The target is the Co-chaperone DjlA N-terminal domain-containing protein from a Flavobacteriales bacterium.

Target sequence: MNDQKEDVYAALGHLFYSIAASDGNVAPAEAAKLKALVKAEWMPLEPSRDAVGTDLAYYIEIGFDHAHSSELGPEQAFDRFSTAFHDAPAAFDASTRHMVLRTAKAVANAFAGKSKAEQKVIDRLEKLFA

Starting nanobody, numbered sequentially along the chain: EVQLVESGGGLVQAGGSLRLSCAASGSTYRHAYRRWYRQAPGKQRELVASIISKSLIYYVDSVKGRFTISRDNAENTLYLQMNSLKPEDTAVYYCWDVPPSPDLPEYWGQGTQVTVSS

Modelled complex:
Amino acid sequence: MNDQKEDVYAALGHLFYSIAASDGNVAPAEAAKLKALVKAEWMPLEPSRDAVGTDLAYYIEIGFDHAHSSELGPEQAFDRFSTAFHDAPAAFDASTRHMVLRTAKAVANAFAGKSKAEQKVIDRLEKLFA
Amino acid sequence: EVQLVESGGGLVQAGGSLRLSCAASGSTYRHAYRRWYRQAPGKQRELVASIISKSLIYYVDSVKGRFTISRDNAENTLYLQMNSLKPEDTAVYYCWDVPPSPDLPEYWGQGTQVTVSS
């Protein structure tokens, strides 16, 4: 099993949390909706599993749950993702970056549409991937 | 199956240190994502620290700078180094491990008592 993919997927969970939390607290029902959305976007495209058969997309949920349960600020959660990206840039090829951006925009639309706080996070992400 | 066994708890004076260990057993057990929780009398169980990787480590604010979570994957052991202990750290400490599937139950240890006297 490649531990680098698990770290990348957990870091994606922090990223998506930063978007969902950008306008305030994430209610439990909103957290559940976001996890379902991310899973639907990533399960068909990432068939890899860890050593005990766990879908690697589950690590996105794990990372989100940890950021949410730890009550991280959205800026802190984004910074954790940014660190993971800089530590392993080869894990984020063009196809992966496209999927991340697509999912991030879907998360932003699902929670409030076009709020300035969510767009600011999307802009930061686009700048990070430039 | 996975079994988690905590050890290293005990009675210690305020300002002292303890090192908790959580040994995990199971033929396929290699999960990176591990946590320490604690539960003080009359309170809900709270997350203390978690580790996903060397770069993804989290602490509750009340223990930052005093507690250090680490793991030894070769020994399947999770550690919590607890320094500068305070009476409010008194609790039963539990280790936790992520289930291999979201449809399966979480793995919990039985807990180890930490008592910090003033």

All structures are computer models, and every effect on binding is predicted from their interfaces rather than measured.

## Step 1: L56F

Predicted affinity for the L56F variant goes up. In the binder's CDR2 loop, Leu56 only grazes the target's Asp7, Ala10, Ala11 and Arg80, whereas Phe56 packs against all four and adds His14. The small alanine side chains probably leave a hollow that a broad ring fills better. This variant becomes the parent sequence.

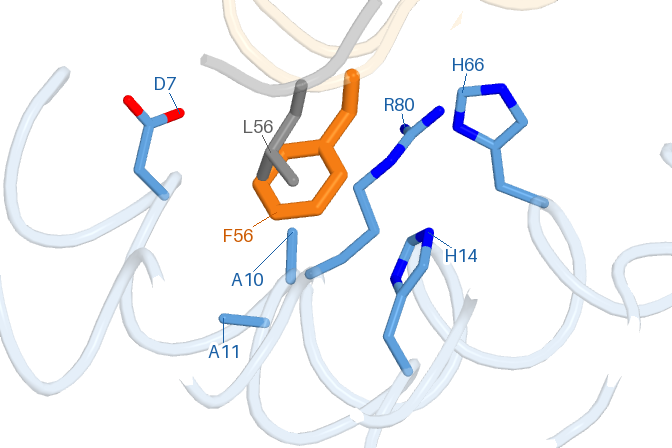
L56F beside target Asp7, Ala10, Ala11, His14 and Arg80, with the old side chain in gray, the new one in orange and target residues in blue. The close-ups each come from a single predicted structure, whose polar contacts are dashed; some don't hold up in repeat predictions, and the text doesn't count them.

## Step 2: R30F+Y33S

Modelled binding by the R30F+Y33S variant resembles that of the parent sequence. In CDR1, Phe30 rests on target Val52 just as Arg30 does, while Ser33 gives up the tyrosine's packing on target Ile62 and His66. Binder Arg35 also loses its salt bridge to target Asp65, suggesting that these contacts are expendable. Neither replacement is kept.

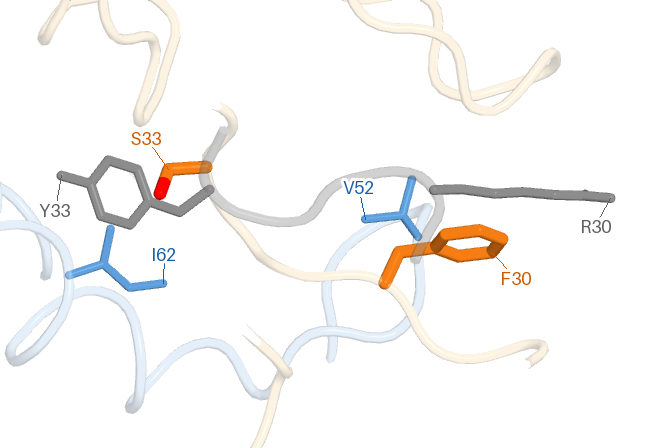
R30F+Y33S near target Val52 and Ile62, with the old binder laid onto the new pose.

## Step 3: R35D+P100L

The predicted affinity of R35D+P100L, set against the parent sequence, comes out far behind. In the parent, binder Arg35 pairs with target Asp65 and hydrogen-bonds to Ser69, while Pro100 in CDR3 packs on target Thr54. The variant has no reliable binding pose. An aspartate facing Asp65 may be repelled, but the two replacements cannot be separated, and both are dropped.

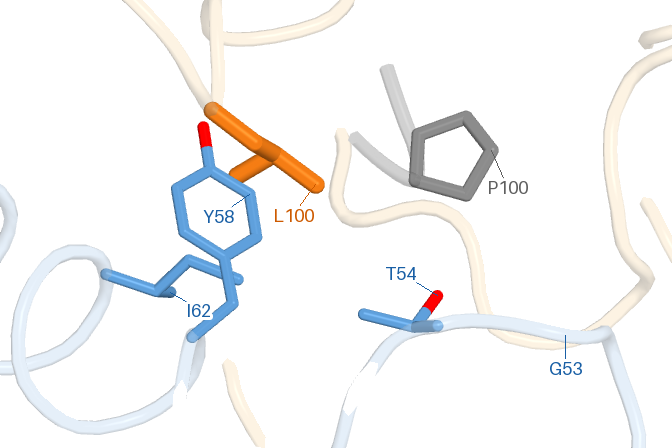
P100L near target Thr54, Tyr58 and Ile62, with the variant laid onto the earlier design's pose.

## Step 4: Y58R

If you make Y58R in this binder, predicted binding falls sharply. The binder's Tyr58 packs on target Ser70, and with arginine in its place the model finds no convincing pose. A flexible, charged chain may be a poor substitute for the flat ring, especially with the target's Arg80 nearby. The tyrosine stays.

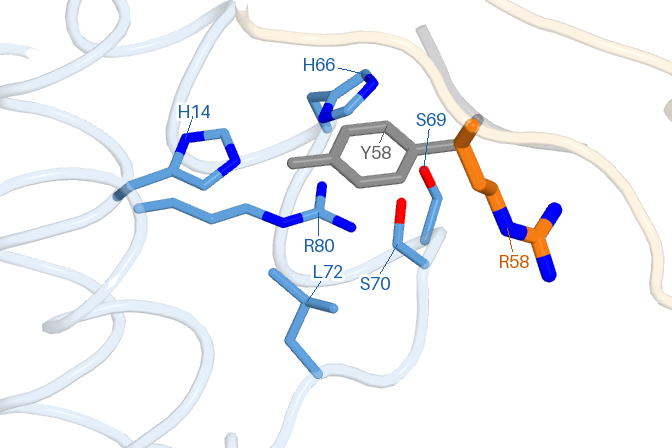
Y58R among target His66, Ser69, Ser70, Leu72 and Arg80.

## Step 5: S27T+I57T

Predicted affinity for the S27T+I57T variant stays about the same. Binder position 27 has no lasting target contact with either residue. Ile57 brushes target His66 and Arg80, while Thr57 makes a backbone hydrogen bond to Arg80, a bond that needs no particular side chain. The binder's Leu47 and Pro100 each lose some packing, and the parent sequence is retained.

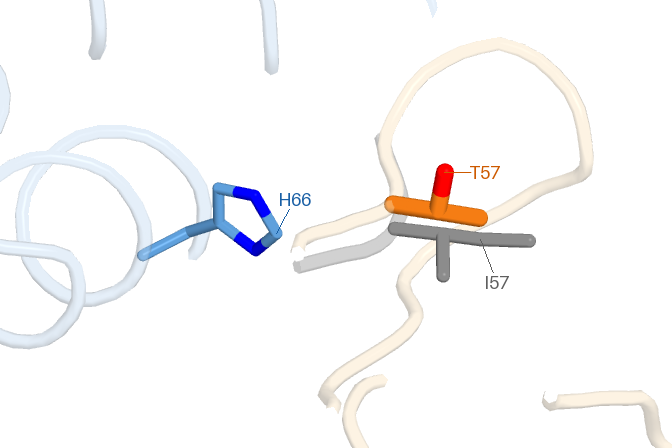
I57T next to target His66.

## Step 6: I52F+F56L

Modelled binding by I52F+F56L trails that of the parent sequence by a wide margin, and no dependable pose emerges. In the parent, binder Ile52 sits against target Ala10, Tyr59, Ile62 and His66, where a phenylalanine may be too bulky. F56L also undoes the gain of step 1, so the blame cannot fall on position 52 alone. Both replacements are discarded.

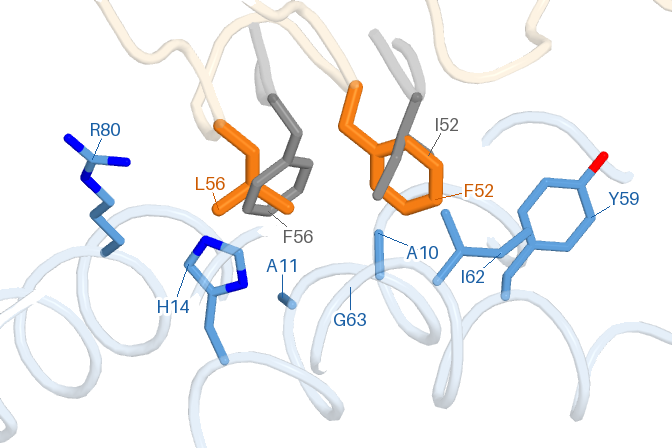
I52F+F56L amid target Ala10, Ala11, His14, Tyr59, Ile62 and Arg80.

## Step 7: S53T+S55R

Set against the parent sequence, the predicted affinity of S53T+S55R comes out far ahead. Binder Thr53 keeps the serine's hydrogen bond to target Asp7 and adds packing on it. Where Ser55 hardly reaches Asp7, Arg55 forms salt bridges with target Asp7 and Asp87 and packs on both and on Ala84.

A long, positive side chain suits this acidic patch and plausibly supplies much of the gain, though it is not tested alone. The improvement comes even as binder Arg35 loses its salt bridge to target Asp65. Both replacements enter the parent sequence.

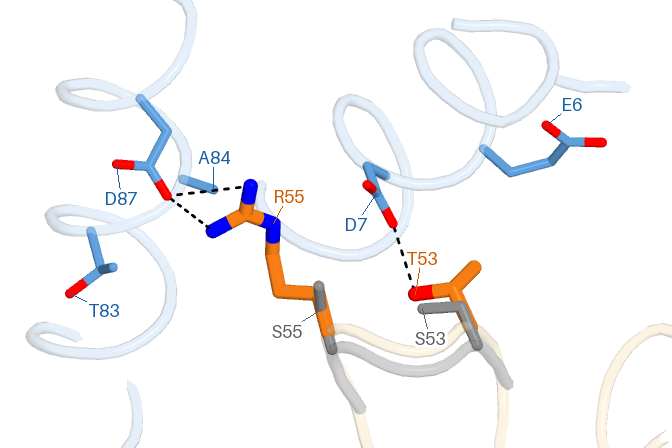
S53T+S55R facing target Asp7, Ala84 and Asp87.

## Step 8: P99V+P100I

If you make P99V+P100I, predicted binding goes up. The two CDR3 prolines only skim target Tyr58. Val99 makes no steady contact, but Ile100 packs on target Thr54, Tyr58, Tyr59 and Ile62, a largely nonpolar surface suited to a branched hydrocarbon. Removing the prolines may also let the loop settle differently. Elsewhere, binder Arg30 gains packing on target Tyr59, and binder Tyr33 and Arg35 make polar contacts with target Asp65. The pair is carried forward.

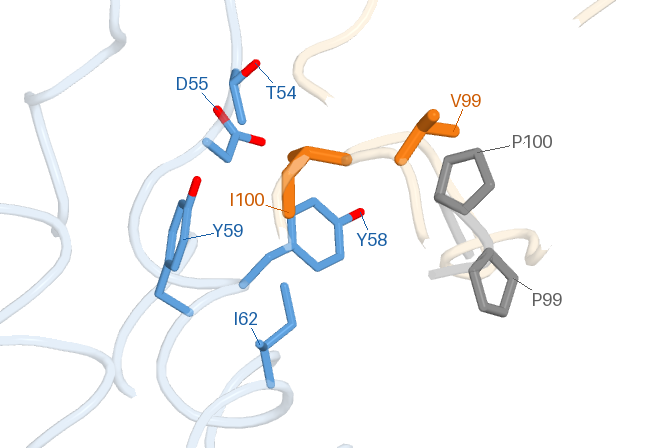
P99V+P100I by target Thr54, Tyr58, Tyr59 and Ile62, with the old binder laid onto the new pose.

## Step 9: S50N+I57L

Predicted affinity for the S50N+I57L variant goes down. Binder Asn50 hydrogen-bonds to target His66 as the serine does, and Leu57 makes a backbone hydrogen bond to target Arg80, which Ile57 only brushes. These contacts do not explain the decline. The parent sequence is unchanged.

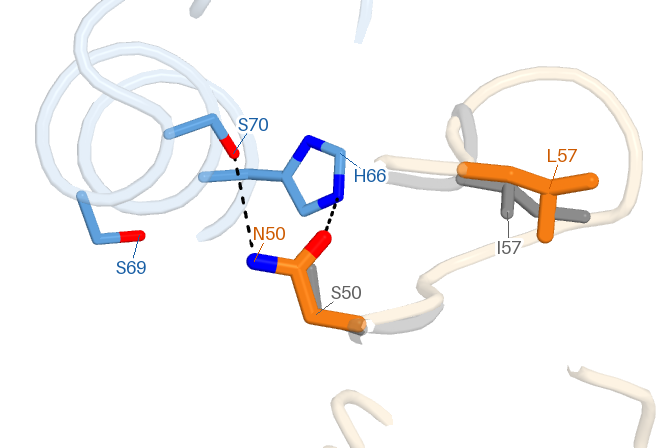
S50N+I57L near target His66, Ser69 and Ser70.

## Step 10: I52K+R55Q

Modelled binding by I52K+R55Q falls well short of the parent sequence, with no trustworthy pose. Lysine brings a charge to the site where binder Ile52 packs among target Ala10, Tyr59, Ile62 and His66. Neutral glutamine cannot reproduce the salt bridges from binder Arg55 to target Asp7 and Asp87. Either change could be costly, and neither is adopted.

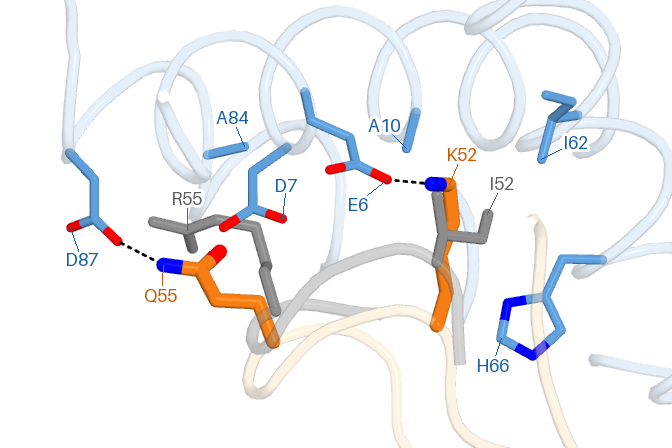
I52K+R55Q with target Asp7, Ala10, Ile62, His66 and Asp87.

## Step 11: F56M+I100P

The predicted affinity of F56M+I100P comes out far behind that of the parent sequence. Binder Met56 holds on to target Ala10, Ala11 and His14 but loses the ring's contact with Asp7. Binder Pro100 keeps only target Tyr59 from the isoleucine's broad footprint, and CDR1 contacts with target Tyr59 and Asp65 disappear. Thinner packing at both sites is the likely cause, so Phe56 and Ile100 remain.

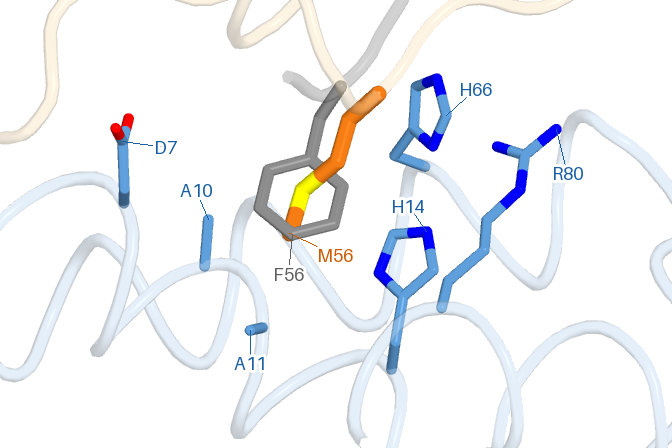
F56M against target Asp7, Ala10, Ala11 and His14.

## Step 12: T28L+I52Y

If you make T28L+I52Y, predicted binding drops steeply. Binder Thr28 has only a glancing contact with target Val52, and Leu28 has no steady one. Binder Tyr52 packs on target Ala10, Ile62, Gly63 and His66, and trades the isoleucine's packing on Tyr59 for a hydrogen bond to its backbone.

Meanwhile, binder Arg30 and Ala32 lose their packing on target Tyr59, and Arg30 its salt bridge to target Glu6. The larger ring may win its own contacts at the expense of the neighboring loop. The variant is set aside.

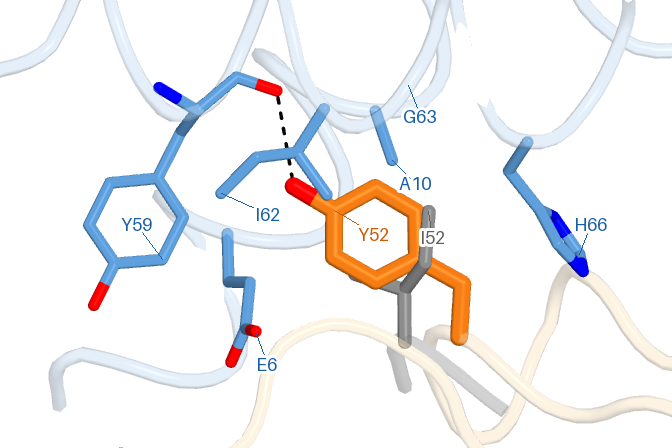
I52Y among target Ala10, Tyr59, Ile62, Gly63 and His66.

## Step 13: Y33A+P102R

Predicted affinity for the Y33A+P102R variant rises. Binder Tyr33 packs on target Ile62, Asp65 and His66 and hydrogen-bonds to Asp65 and Ser69, whereas Ala33 merely grazes Ile62. Binder Arg35 loses its salt bridge again.

In CDR3, Arg102 makes a backbone hydrogen bond to target Tyr58, which Pro102 scarcely touches, and binder Arg30 gains packing on target Leu56. Removing proline frees a backbone NH and loosens the loop, which may help, although neither replacement is isolated. Both join the parent sequence.

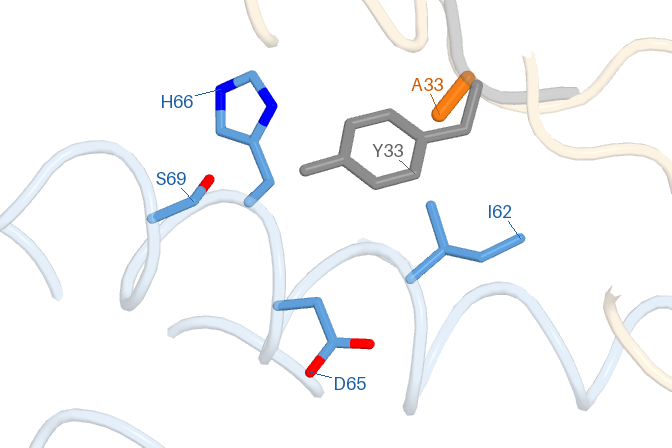
Y33A beside target Ile62, Asp65, His66 and Ser69.

## Step 14: I100P+R102F

Modelled binding by I100P+R102F trails that of the parent sequence. Binder Phe102 preserves the backbone hydrogen bond to target Tyr58, so that bond does not require arginine. Binder Pro100 retains target Thr54 and Tyr59 but loses Tyr58 and Ile62. Binder Arg30 gains a salt bridge to target Asp3 while its packing on Thr54, Leu56 and Tyr59 vanishes. The lost packing probably accounts for the decline, and the pair is rejected.

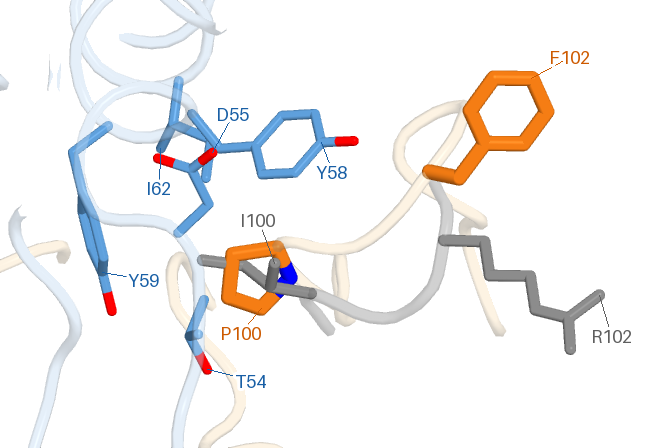
I100P+R102F near target Thr54, Tyr58, Tyr59 and Ile62.

## Step 15: I52T

Against the parent sequence, the predicted affinity of I52T comes out far behind. Binder Thr52 still packs on target Tyr59 and His66, and even hydrogen-bonds to His66, but it loses Ile62. Binder Arg55 and Phe56 also stop packing on target Asp7. This single replacement suggests that a polar bond cannot make up for the isoleucine's nonpolar fit, so Ile52 stays.

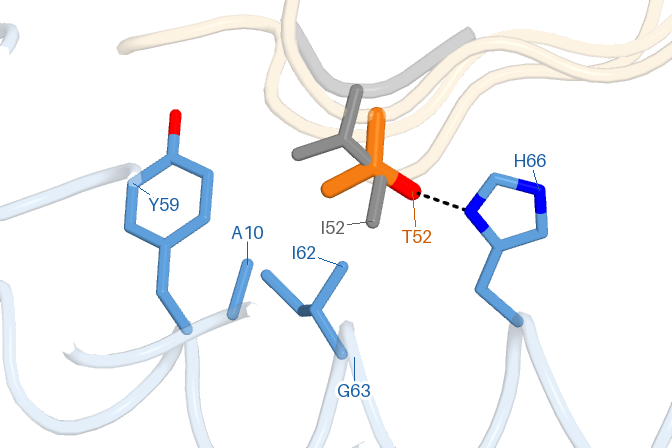
I52T beside target Tyr59, Ile62 and His66.

## Step 16: I51V+L104V

If you make I51V+L104V, predicted binding stays roughly level. Binder position 51 just brushes target His66 either way. The shorter Val104 keeps the leucine's contact with target Tyr58 but loses Glu61 and Ile62. Binder Val98 picks up packing on target Ile62 and binder Leu47 on target Ser70, which may compensate. The parent sequence stands.

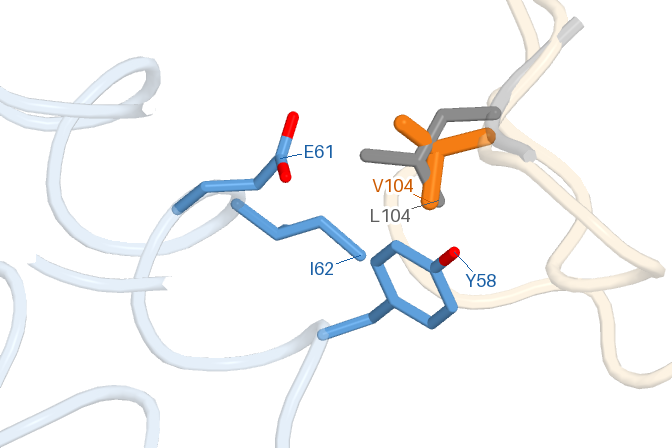
L104V near target Tyr58, Glu61 and Ile62.

## Step 17: I100H

Predicted affinity for the I100H variant goes down. Binder Ile100 packs on target Thr54, Tyr58, Tyr59 and Ile62, while His100 makes no sustained contact. Binder Arg30 also loses its salt bridge to target Asp50 and its packing on Thr54 and Leu56. The polar ring seems ill suited to this patch, and the replacement is not kept.

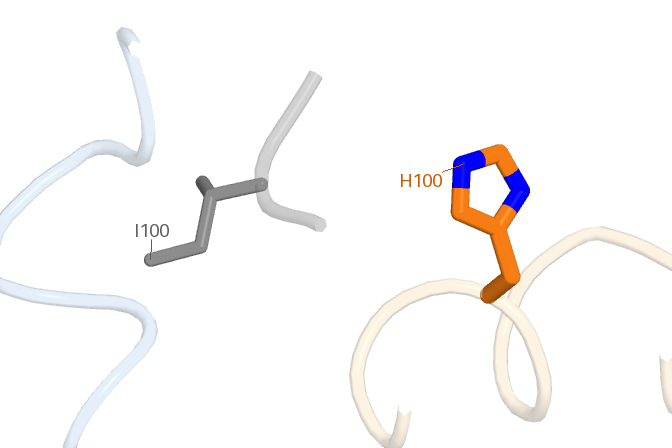
I100H with the old binder laid onto the new pose and no target residue close enough to be drawn.

## What the predictions favor

The best design is the parent sequence from step 13, carrying Y33A+S53T+S55R+L56F+P99V+P100I+P102R. It is predicted to bind far better than the starting nanobody, with a confidently modelled interface.

Final sequence: EVQLVESGGGLVQAGGSLRLSCAASGSTYRHAARRWYRQAPGKQRELVASIITKRFIYYVDSVKGRFTISRDNAENTLYLQMNSLKPEDTAVYYCWDVVISRDLPEYWGQGTQVTVSS

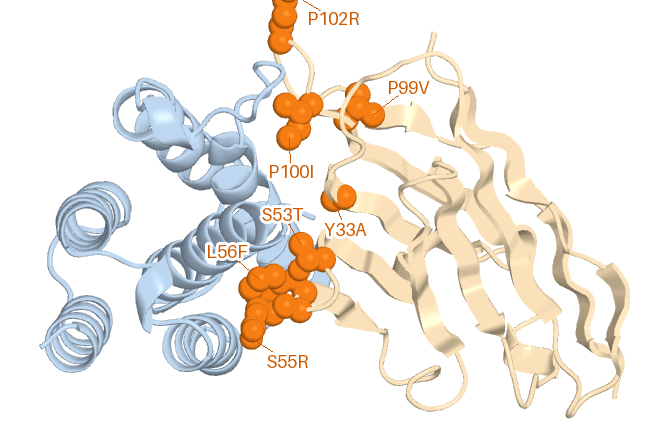
The final complex, with the target in pale blue, the binder in pale orange and side chains that differ from the start as orange spheres.

The predictions favor an interface built around CDR2. The binder does best with isoleucine at 52 against target Tyr59, Ile62 and His66, and phenylalanine at 56 over target Ala10, Ala11 and His14. Arg55 spans the target's acidic Asp7 and Asp87, with the binder's Thr53 hydrogen-bonding alongside. Binder Tyr58 is best left on target Ser70.

In CDR3, they favor a branched nonpolar residue, isoleucine, at 100 against target Thr54, Tyr58, Tyr59 and Ile62, with a backbone hydrogen bond from binder position 102 to target Tyr58. In CDR1, Arg30 adds packing and salt bridges to target Glu6 and Asp50, while the ring at 33 appears dispensable. Binder positions 27, 51 and 104 tolerate the conservative changes tried.

The changes to avoid in the binder are threonine at 52, leucine at 56, arginine at 58 and histidine at 100. Aromatic or charged residues at 52, aspartate at 35, glutamine at 55, methionine at 56 and a return to proline at 100 also fare poorly in the models, though each is seen only alongside another replacement.